# Substitutions in a minibinder against a Paludibacter amino-acid N-acetyltransferase

The surface covered on this Paludibacter amino-acid N-acetyltransferase was a patchwork of loops, strands and helices, with exposed aromatic side chains and charges of both signs. The binder was a helical protein of 64 residues.

Target sequence: METLKIRVATAEDQAQIKALLEASQLPGSDIDLGKQFFLVALHNQTVIGTIAFEVYGNSALLRSFVVDAHFRSQQIGARLYQEALAQSKQKGIGHLFLLTTTADKYFDRLGWQRIGRDEVPDAIGATTEFASLCPLSSIVMKFDI

Starting binder: QKMTREELIEEIENYVKEEVGGSSLYYWLVKPAFAVLDDMTLEEVEEMFEDVKEKVEEYKKENQ

Predicted complex (target, then binder):
């Protein structure tokens, strides 16, 4: 069968990961598989979705979460997220963080909690993701594993 | 009369791309929401679209 496959990214996936992010109008220039643990969703060997986390001690930042718009209706994002949770548990991570402006109610339903920016670990607050100036108020969310 | 969840998802994506595609606002509006659109309830998508429209309108006023 054909198929959707979700697996841990390898160095050979980096070019496709960057291409997917850029095709989705998201920045791909700070992708570094030495710092970021990526999962990829594959359709016939093509990367059509990603999710990543950057680990800082007992905490991690979820980032680079994208699904190719042509592949909606297969719950690829939710499946990537569930695998990222499983991998986080396996790695002994206790706390996940993310930024969103428009998906806060979705993540509320999944058990994430809204927190203040001053409540994130300093290492996560210093990341490019958190230190970038958002023209809108972004919402910081936390999930305890 | 009411749009299906799938029709509304397509409308949001087209709206954001047409109104602010290529801008830094696009980045902040879509991540991570667009990765999970098809797992959102209809109510979540409806509320997100109203929020997106407000944010786009505010951005345009600030950049006049």
């Amino acid at each position: 069968m054909e198929t959707l496959k979700i697996r841990v990214a390898t160095a050979e996936d980096q070019a496709q990961i960057k291409a997917l992010l850029e095709a989705s109008q998201l920045p791909g220039s700070d992708i570094d598989l030495g710092k970021q643990f990526f999962l990829v969703a594959l359709h016939n060997q093509t990367v059509i979705g990603t999710i990543a986390f950057e680990v800082y001690g007992n905490s991690a930042l979820l980032r680079s979460f994208v699904v190719d718009a042509h592949f909606r209706s297969q719950q690829i994002g939710a499946r990537l997220y569930q695998e990222a949770l499983a991998q986080s548990k396996q790695k002994g991570i206790g706390h996940l963080f993310l930024l969103t402006t428009t998906a806060d109610k979705y993540f509320d339903r999944l058990g994430w909690q809204r927190i203040g920016r001053d409540e994130v670990p300093d290492a996560i607050g210093a990341t490019t993701e958190f230190a970038s100036l958002c023209p809108l108020s972004s919402i910081v969310m936390k999930f305890d594993i | 009369q009411k749009m299906t969840r799938e029709e509304l998802i397509e409308e949001i994506e087209n709206y954001v791309k047409e109104e602010v595609g290529g801008s830094s606002l696009y980045y902040w509006l879509v991540k991570p929401a667009f990765a999970v659109l098809d797992d959102m309830t209809l109510e979540e998508v409806e509320e997100m679209f109203e929020d997106v429209k407000e944010k786009v309108e505010e951005y345009k006023k600030e950049n006049q």

All structures and binding effects here were computed rather than measured, so they may be mistaken. Each step modified the best design so far and was compared with it.

## Step 1: L29I, K31Q, D51K

The mutant carrying L29I, K31Q and D51K was predicted to be affinity-enhancing. In a binder loop, Q31 gave up lysine's salt bridge to target E129, instead packing on target F65 and hydrogen-bonding to its backbone. I29 kept the backbone hydrogen bond to target T102. In helix 4, D51 had only grazed the target, whereas K51 formed a salt bridge with target D104. Either new interaction could have helped, and all three substitutions were carried forward.

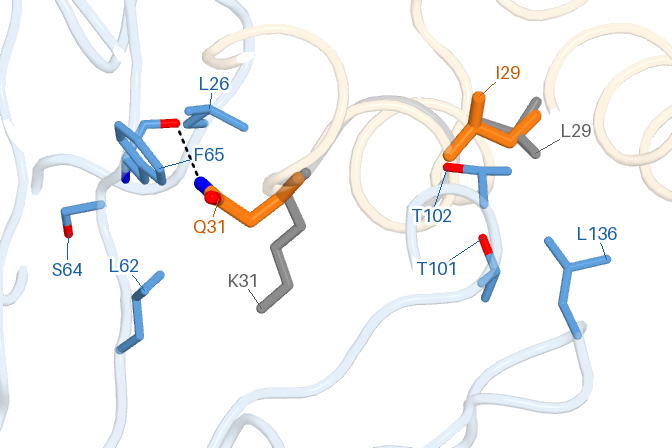
K31Q and L29I near target F65 and T102, with old side chains gray, new ones orange and target residues blue. Only one of the repeated predictions is pictured each time, with dashes for its possible hydrogen bonds; a bond that most other predictions lack is treated as absent in the text.

## Step 2: D38Q, K51H

Our calculations indicated that D38Q with K51H disfavored complex formation. In helix 3, D38 had hydrogen-bonded to the backbone of target S73, Q74 and Q75, a good match for a carboxylate. Q38 merely packed against that loop, while H51 lost the bridge to target D104. Either loss may have mattered.

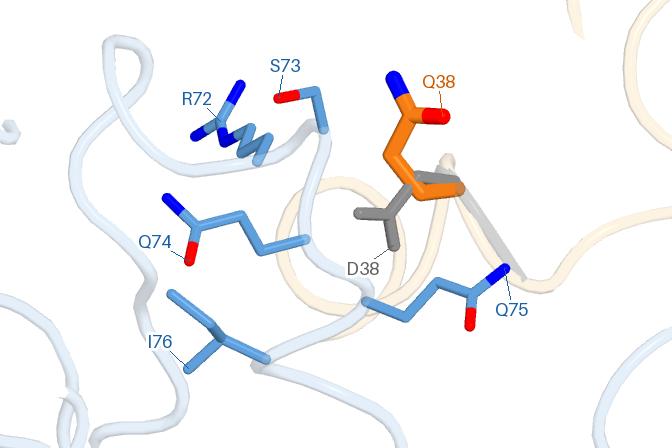
D38Q beside the target loop from R72 to I76.

## Step 3: I29M, K51E

The predicted outcome of I29M with K51E was a less stable complex. M29 still touched target T102 but lost the backbone hydrogen bond. E51 put a negative charge beside target D104, plausibly turning attraction into repulsion.

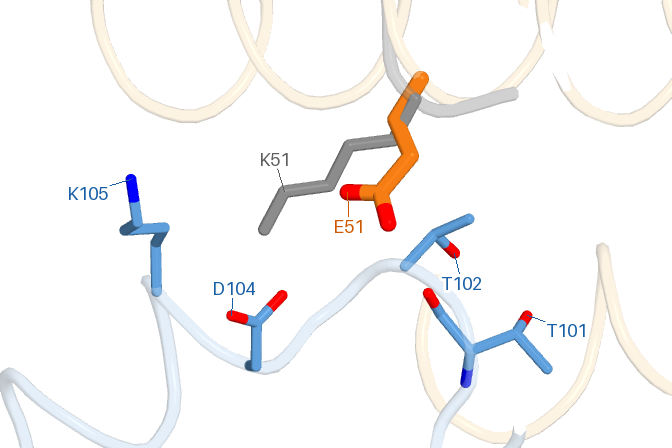
K51E near target D104 and K105.

## Step 4: E13R, E47D

Here E13R with E47D raised predicted binding. Both removed salt bridges: R13 in helix 1 now packed on the like-charged target R72, and D47 in helix 4 lost its bridge to target K105 and sat near target D104. Binder K51 gained packing on target T102, but the contacts did not really explain the improvement. Both substitutions joined the best design so far.

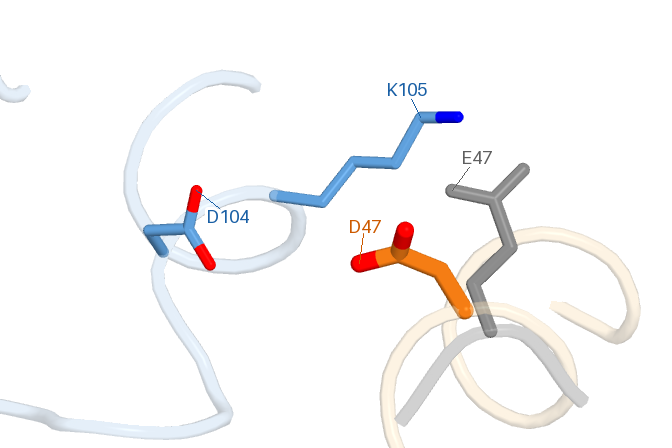
E47D beside target D104 and K105.

## Step 5: E44R, M48H

The E44R, M48H mutant was classed as strongly affinity-reducing in the prediction. In helix 4, E44 had formed a salt bridge with target R109, and arginine set two positive charges together instead. H48 added a hydrogen bond to the backbone of target T102, while binder I29 lost its own. The charge reversal was a plausible cause, though it was not tested alone.

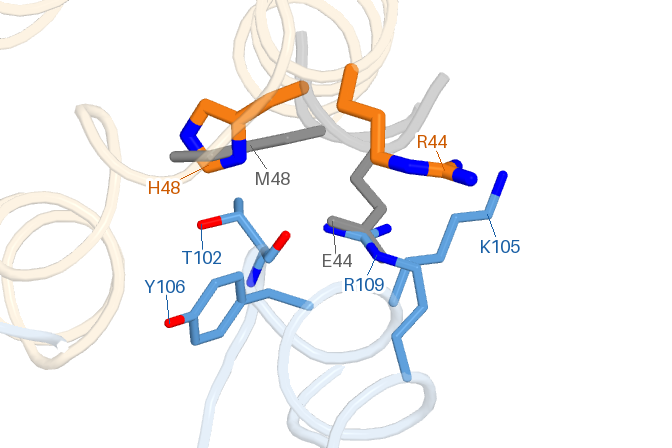
E44R and M48H near target R109 and T102.

## Step 6: D38Q, D39T, M48R

Our calculations indicated that D38Q, D39T and M48R together heavily disfavored complex formation. D38 had held the target's S73 loop, D39 had hydrogen-bonded to target Y106, and M48 had rested on target T102. The variant could not be placed reliably, so its contacts were unknown.

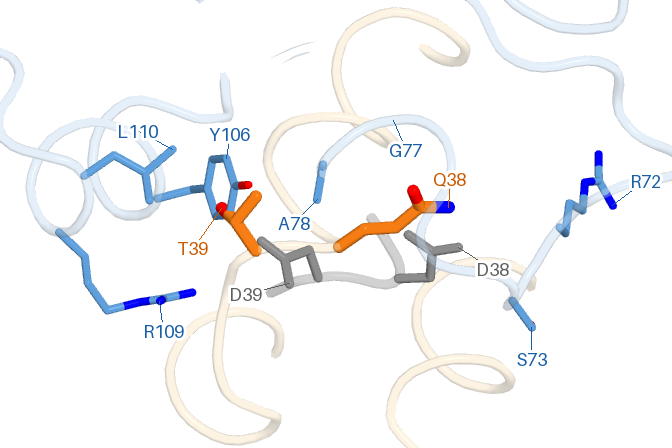
D38Q and D39T, laid onto the earlier design's pose, near target S73, Y106 and R109.

## Step 7: A35K, E43Y, K55V

The modelled outcome of A35K, E43Y and K55V was a large destabilization. K35 still packed on target F65 and V66, Y43 gained a hydrogen bond to target K105, and V55 lost lysine's bond to target S137. Backbone hydrogen bonds to target Q25, Q74 and T102 also disappeared. A long, charged side chain may have fitted poorly in alanine's hydrophobic spot.

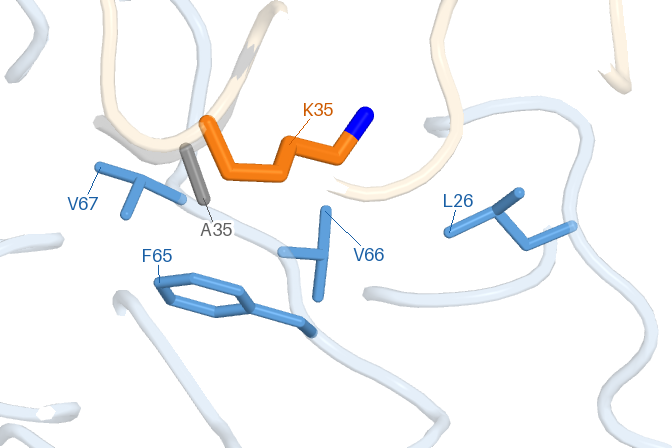
A35K against target F65, V66 and V67.

## Step 8: Q31V, D38H, D47R

Here Q31V, D38H and D47R lowered predicted binding. V31 left target F65 for L26, and H38 exchanged aspartate's hydrogen bonds for one to the backbone of target R72. R47 bridged to target D104, but binder K51 lost its bridge to the same residue, so the new pairing probably added little.

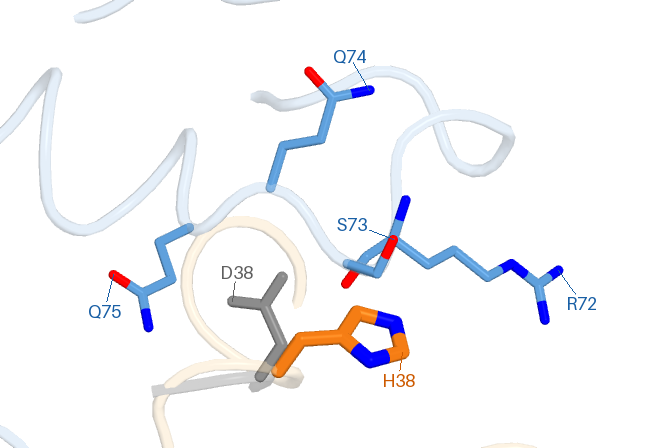
D38H beside target R72, S73, Q74 and Q75.

## Step 9: P32Y, M40F

The P32Y, M40F mutant was predicted to be affinity-reducing. P32, at the start of helix 3, had packed on target F65, T100 and F107. Tyrosine reached further, to target L62, R63, L98 and L99, and F40 added target A103 to methionine's contact with Y106. However, binder Q31 lost its hold on target F65, suggesting that the extra bulk displaced a useful neighbor.

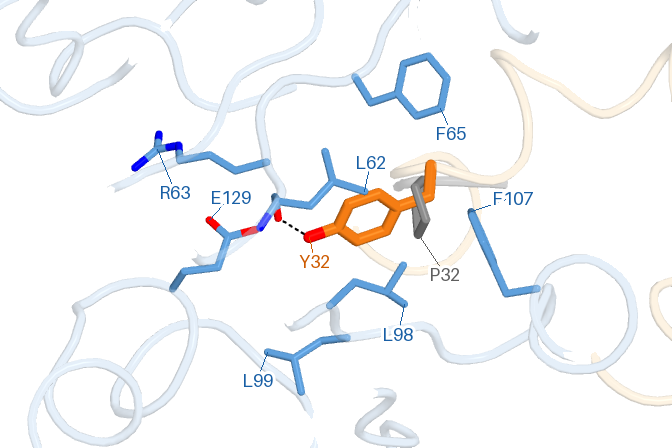
P32Y among target L62, R63, F65, L99 and F107.

## Step 10: V36S, V52T

Our calculations indicated that V36S with V52T strongly disfavored complex formation. S36 remained against target F65 and Y106, but a small hydroxyl side chain is a poor partner for aromatic rings. T52 largely lost valine's packing on target T102. Making these nonpolar contacts polar likely contributed.

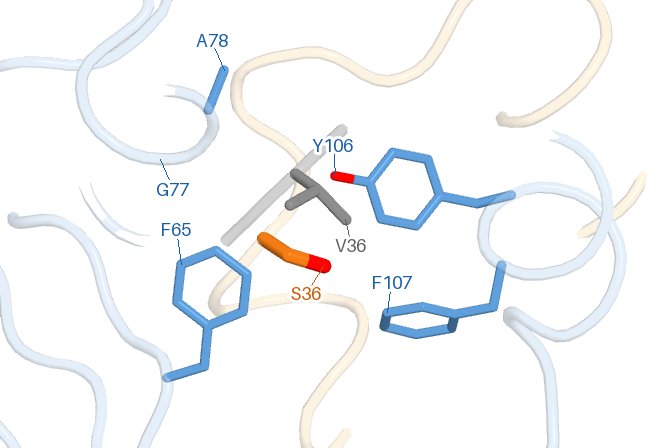
V36S near target F65 and Y106.

## Step 11: Y26N, Q31I

The expected outcome of Y26N with Q31I was a far less stable complex. In helix 2, the shorter N26 only brushed target Q25, where tyrosine had packed. I31, with no polar group to replace glutamine's hydrogen bond to target F65, made no lasting contact. Binder Y27 also lost its bond to target E129, so the disruption appeared to spread.

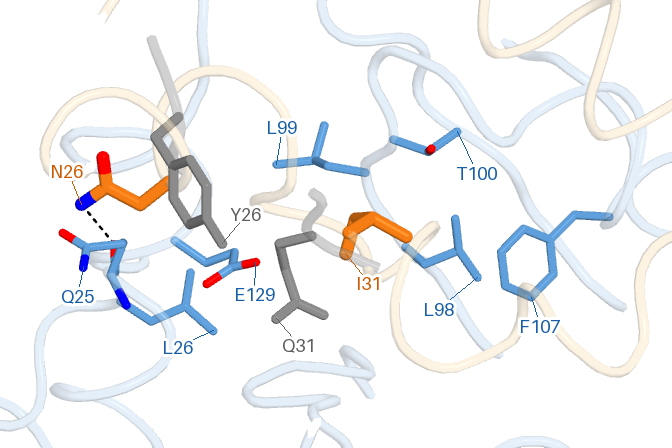
Q31I and Y26N near target Q25, L26 and E129.

## Step 12: E10V, E43D, E44M

Here E10V, E43D and E44M lowered computed binding. Binder positions 10 and 43 had little or no target contact before or after. M44 packed on target Y106 and R109 but could not form glutamate's salt bridge, again suggesting a preference for an acid there.

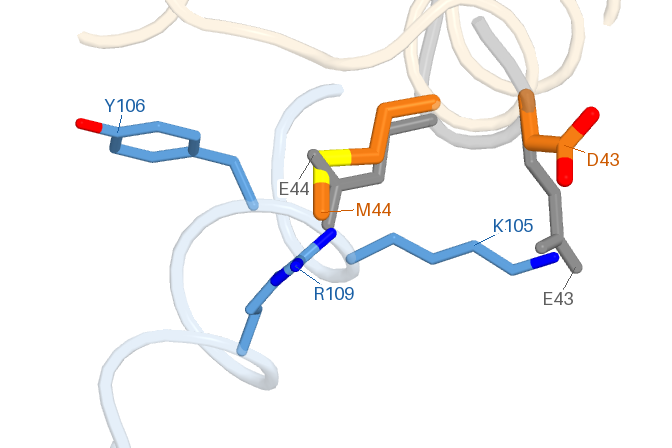
E44M and E43D near target K105, Y106 and R109.

## Step 13: Y26R, V36A, D38E

The Y26R, V36A, D38E mutant was classed as sharply affinity-reducing in the model. R26 still packed on target Q25, but A36 lost target F65, and the longer E38 kept only the hydrogen bond to target S73. As with serine, shrinking position 36 may have left the aromatic patch poorly covered.

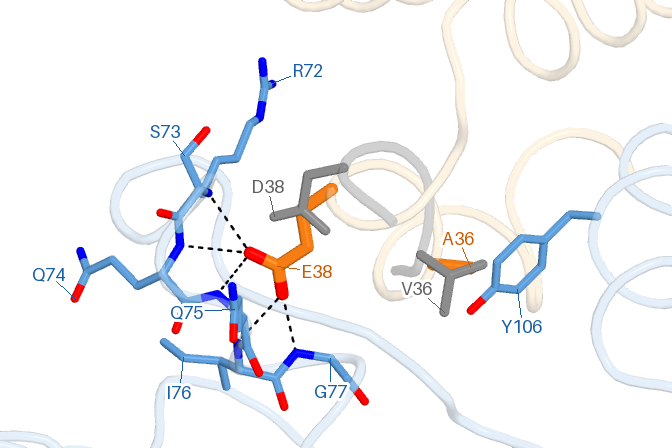
D38E and V36A near target S73, Q75 and Y106.

## Step 14: V52A, K55I, E58Q

Our calculations indicated that V52A, K55I and E58Q were roughly neutral toward complex formation. A52 withdrew from target T102, I55 kept target T101 but lost L136 and S137, and Q58 lost a marginal touch on target L136. This end of helix 4 seemed tolerant, but the substitutions were not kept.

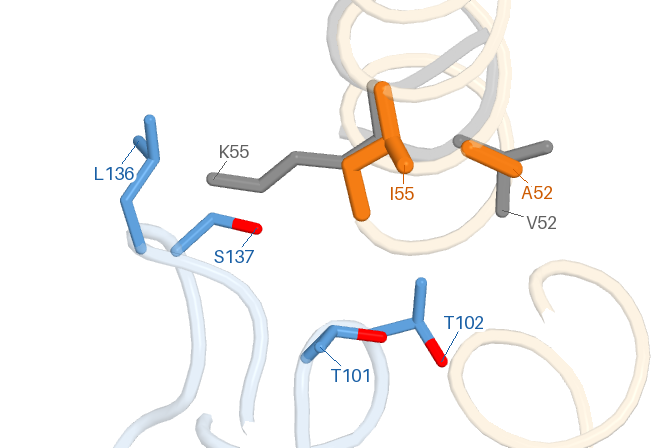
K55I and V52A near target T101, T102, L136 and S137.

## Step 15: L25I, E43A

The predicted outcome of L25I with E43A was essentially unchanged stability. I25 packed on target P135 and L136, where leucine had made only glancing contact, and position 43 stayed clear of the target. The added packing brought no evident benefit, and neither substitution was kept.

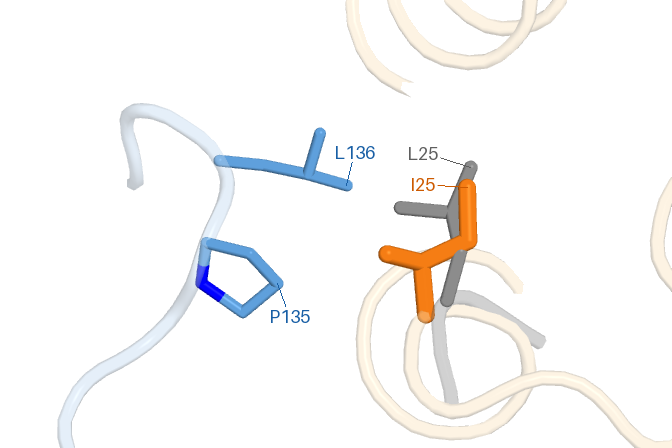
L25I beside target P135 and L136.

## Step 16: Q31M, E62Q

Here Q31M with E62Q kept predicted binding about steady. M31 lacked glutamine's hydrogen bond but packed on target L26, L62, R63 and F65, while Q62 only skimmed target P135. Unlike valine and isoleucine, flexible methionine still reached F65, which may have compensated. Neither substitution was carried forward.

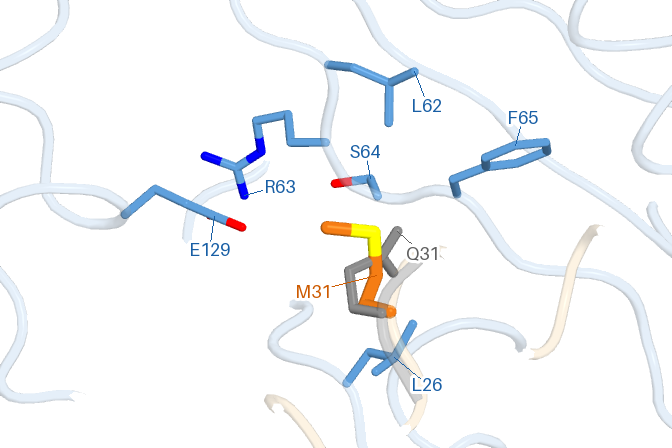
Q31M among target L26, L62, R63 and F65.

## Step 17: D38H, K55I

The D38H, K55I mutant was predicted to be about affinity-neutral. H38 again replaced aspartate's hydrogen bonds with one to the backbone of target R72, and I55 lost the bond to target S137. Binder D39 picked up a bond to the backbone of target Q75, perhaps offsetting this. Aspartate at 38 thus appeared replaceable, although the best design so far stayed unchanged.

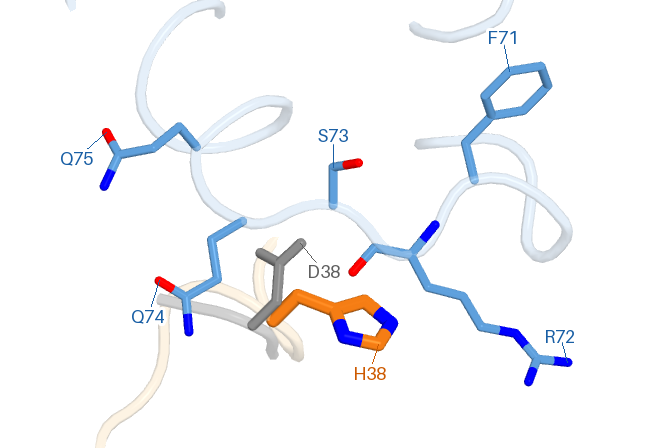
D38H beside target R72, Q74 and Q75.

## Step 18: M40W, E58M, E62K

Our calculations indicated that M40W, E58M and E62K disfavored complex formation. In the loop before helix 4, W40 added target A103 to methionine's contact with Y106, while M58 and K62 made no lasting contact. Binder K51 and V52 lost their packing on target T102, so the large ring may have nudged the helix away.

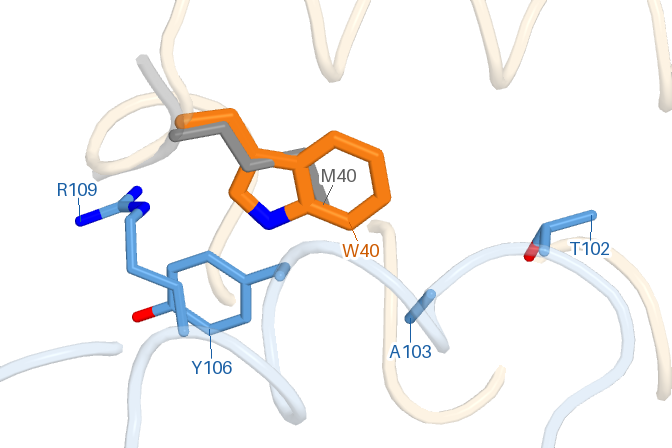
M40W near target A103 and Y106.

## Step 19: E44W, M48F, E62F

The computed outcome of E44W, M48F and E62F was a large destabilization. W44 packed on target K105, Y106 and R109 as glutamate had, but without the salt bridge. F48 stayed on target T102, and position 62 remained off the interface. The lost charge pair and added bulk were both plausible causes.

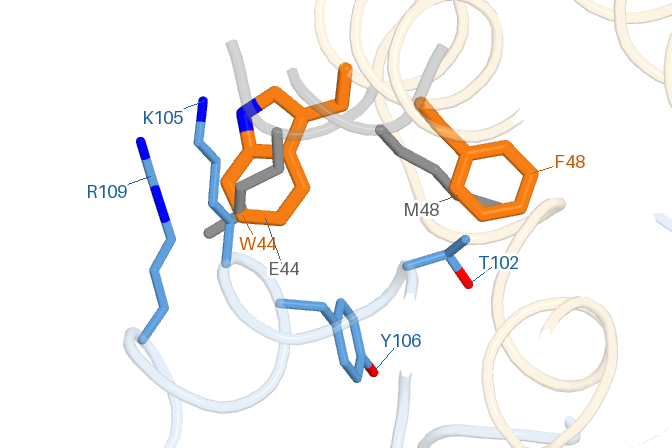
E44W and M48F near target T102, K105, Y106 and R109.

## The best design and what this target wants

The best design overall came from step 4 and carried E13R, L29I, K31Q, E47D and D51K. Its predicted binding was far better than the starting binder's, and its interface was modelled with confidence.

Final binder: QKMTREELIEEIRNYVKEEVGGSSLYYWIVQPAFAVLDDMTLEEVEDMFEKVKEKVEEYKKENQ

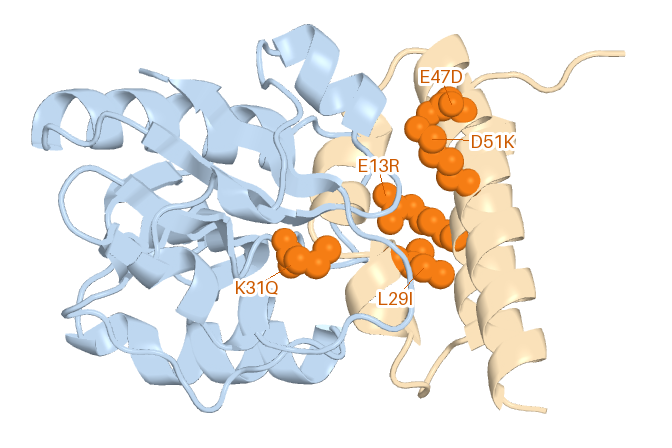
The final complex, with the target pale blue, the binder pale orange and side chains that differ from the start as orange spheres.

Because substitutions came in groups, these preferences remained inferences. The predictions favored compact nonpolar binder residues, P32, A35 and V36, over the target patch around F65 and Y106, with a long, unbranched glutamine or methionine at 31. They also favored E44 opposite target R109, K51 opposite target D104, and tyrosine at 26 against target Q25. Binder Y27 and W28 packed around target P27 and P135, respectively, but were never varied.

At the target's S73 loop, the predictions favored aspartate or histidine at binder position 38, beside D39. Variants with glutamine or glutamate at 38, aromatic rings at 32 or 40, smaller residues at 36, or no acid at 44 all fared worse. Binder positions 25, 43, 55, 58 and 62 tolerated some changes, and extra contacts alone did not reliably improve predicted binding.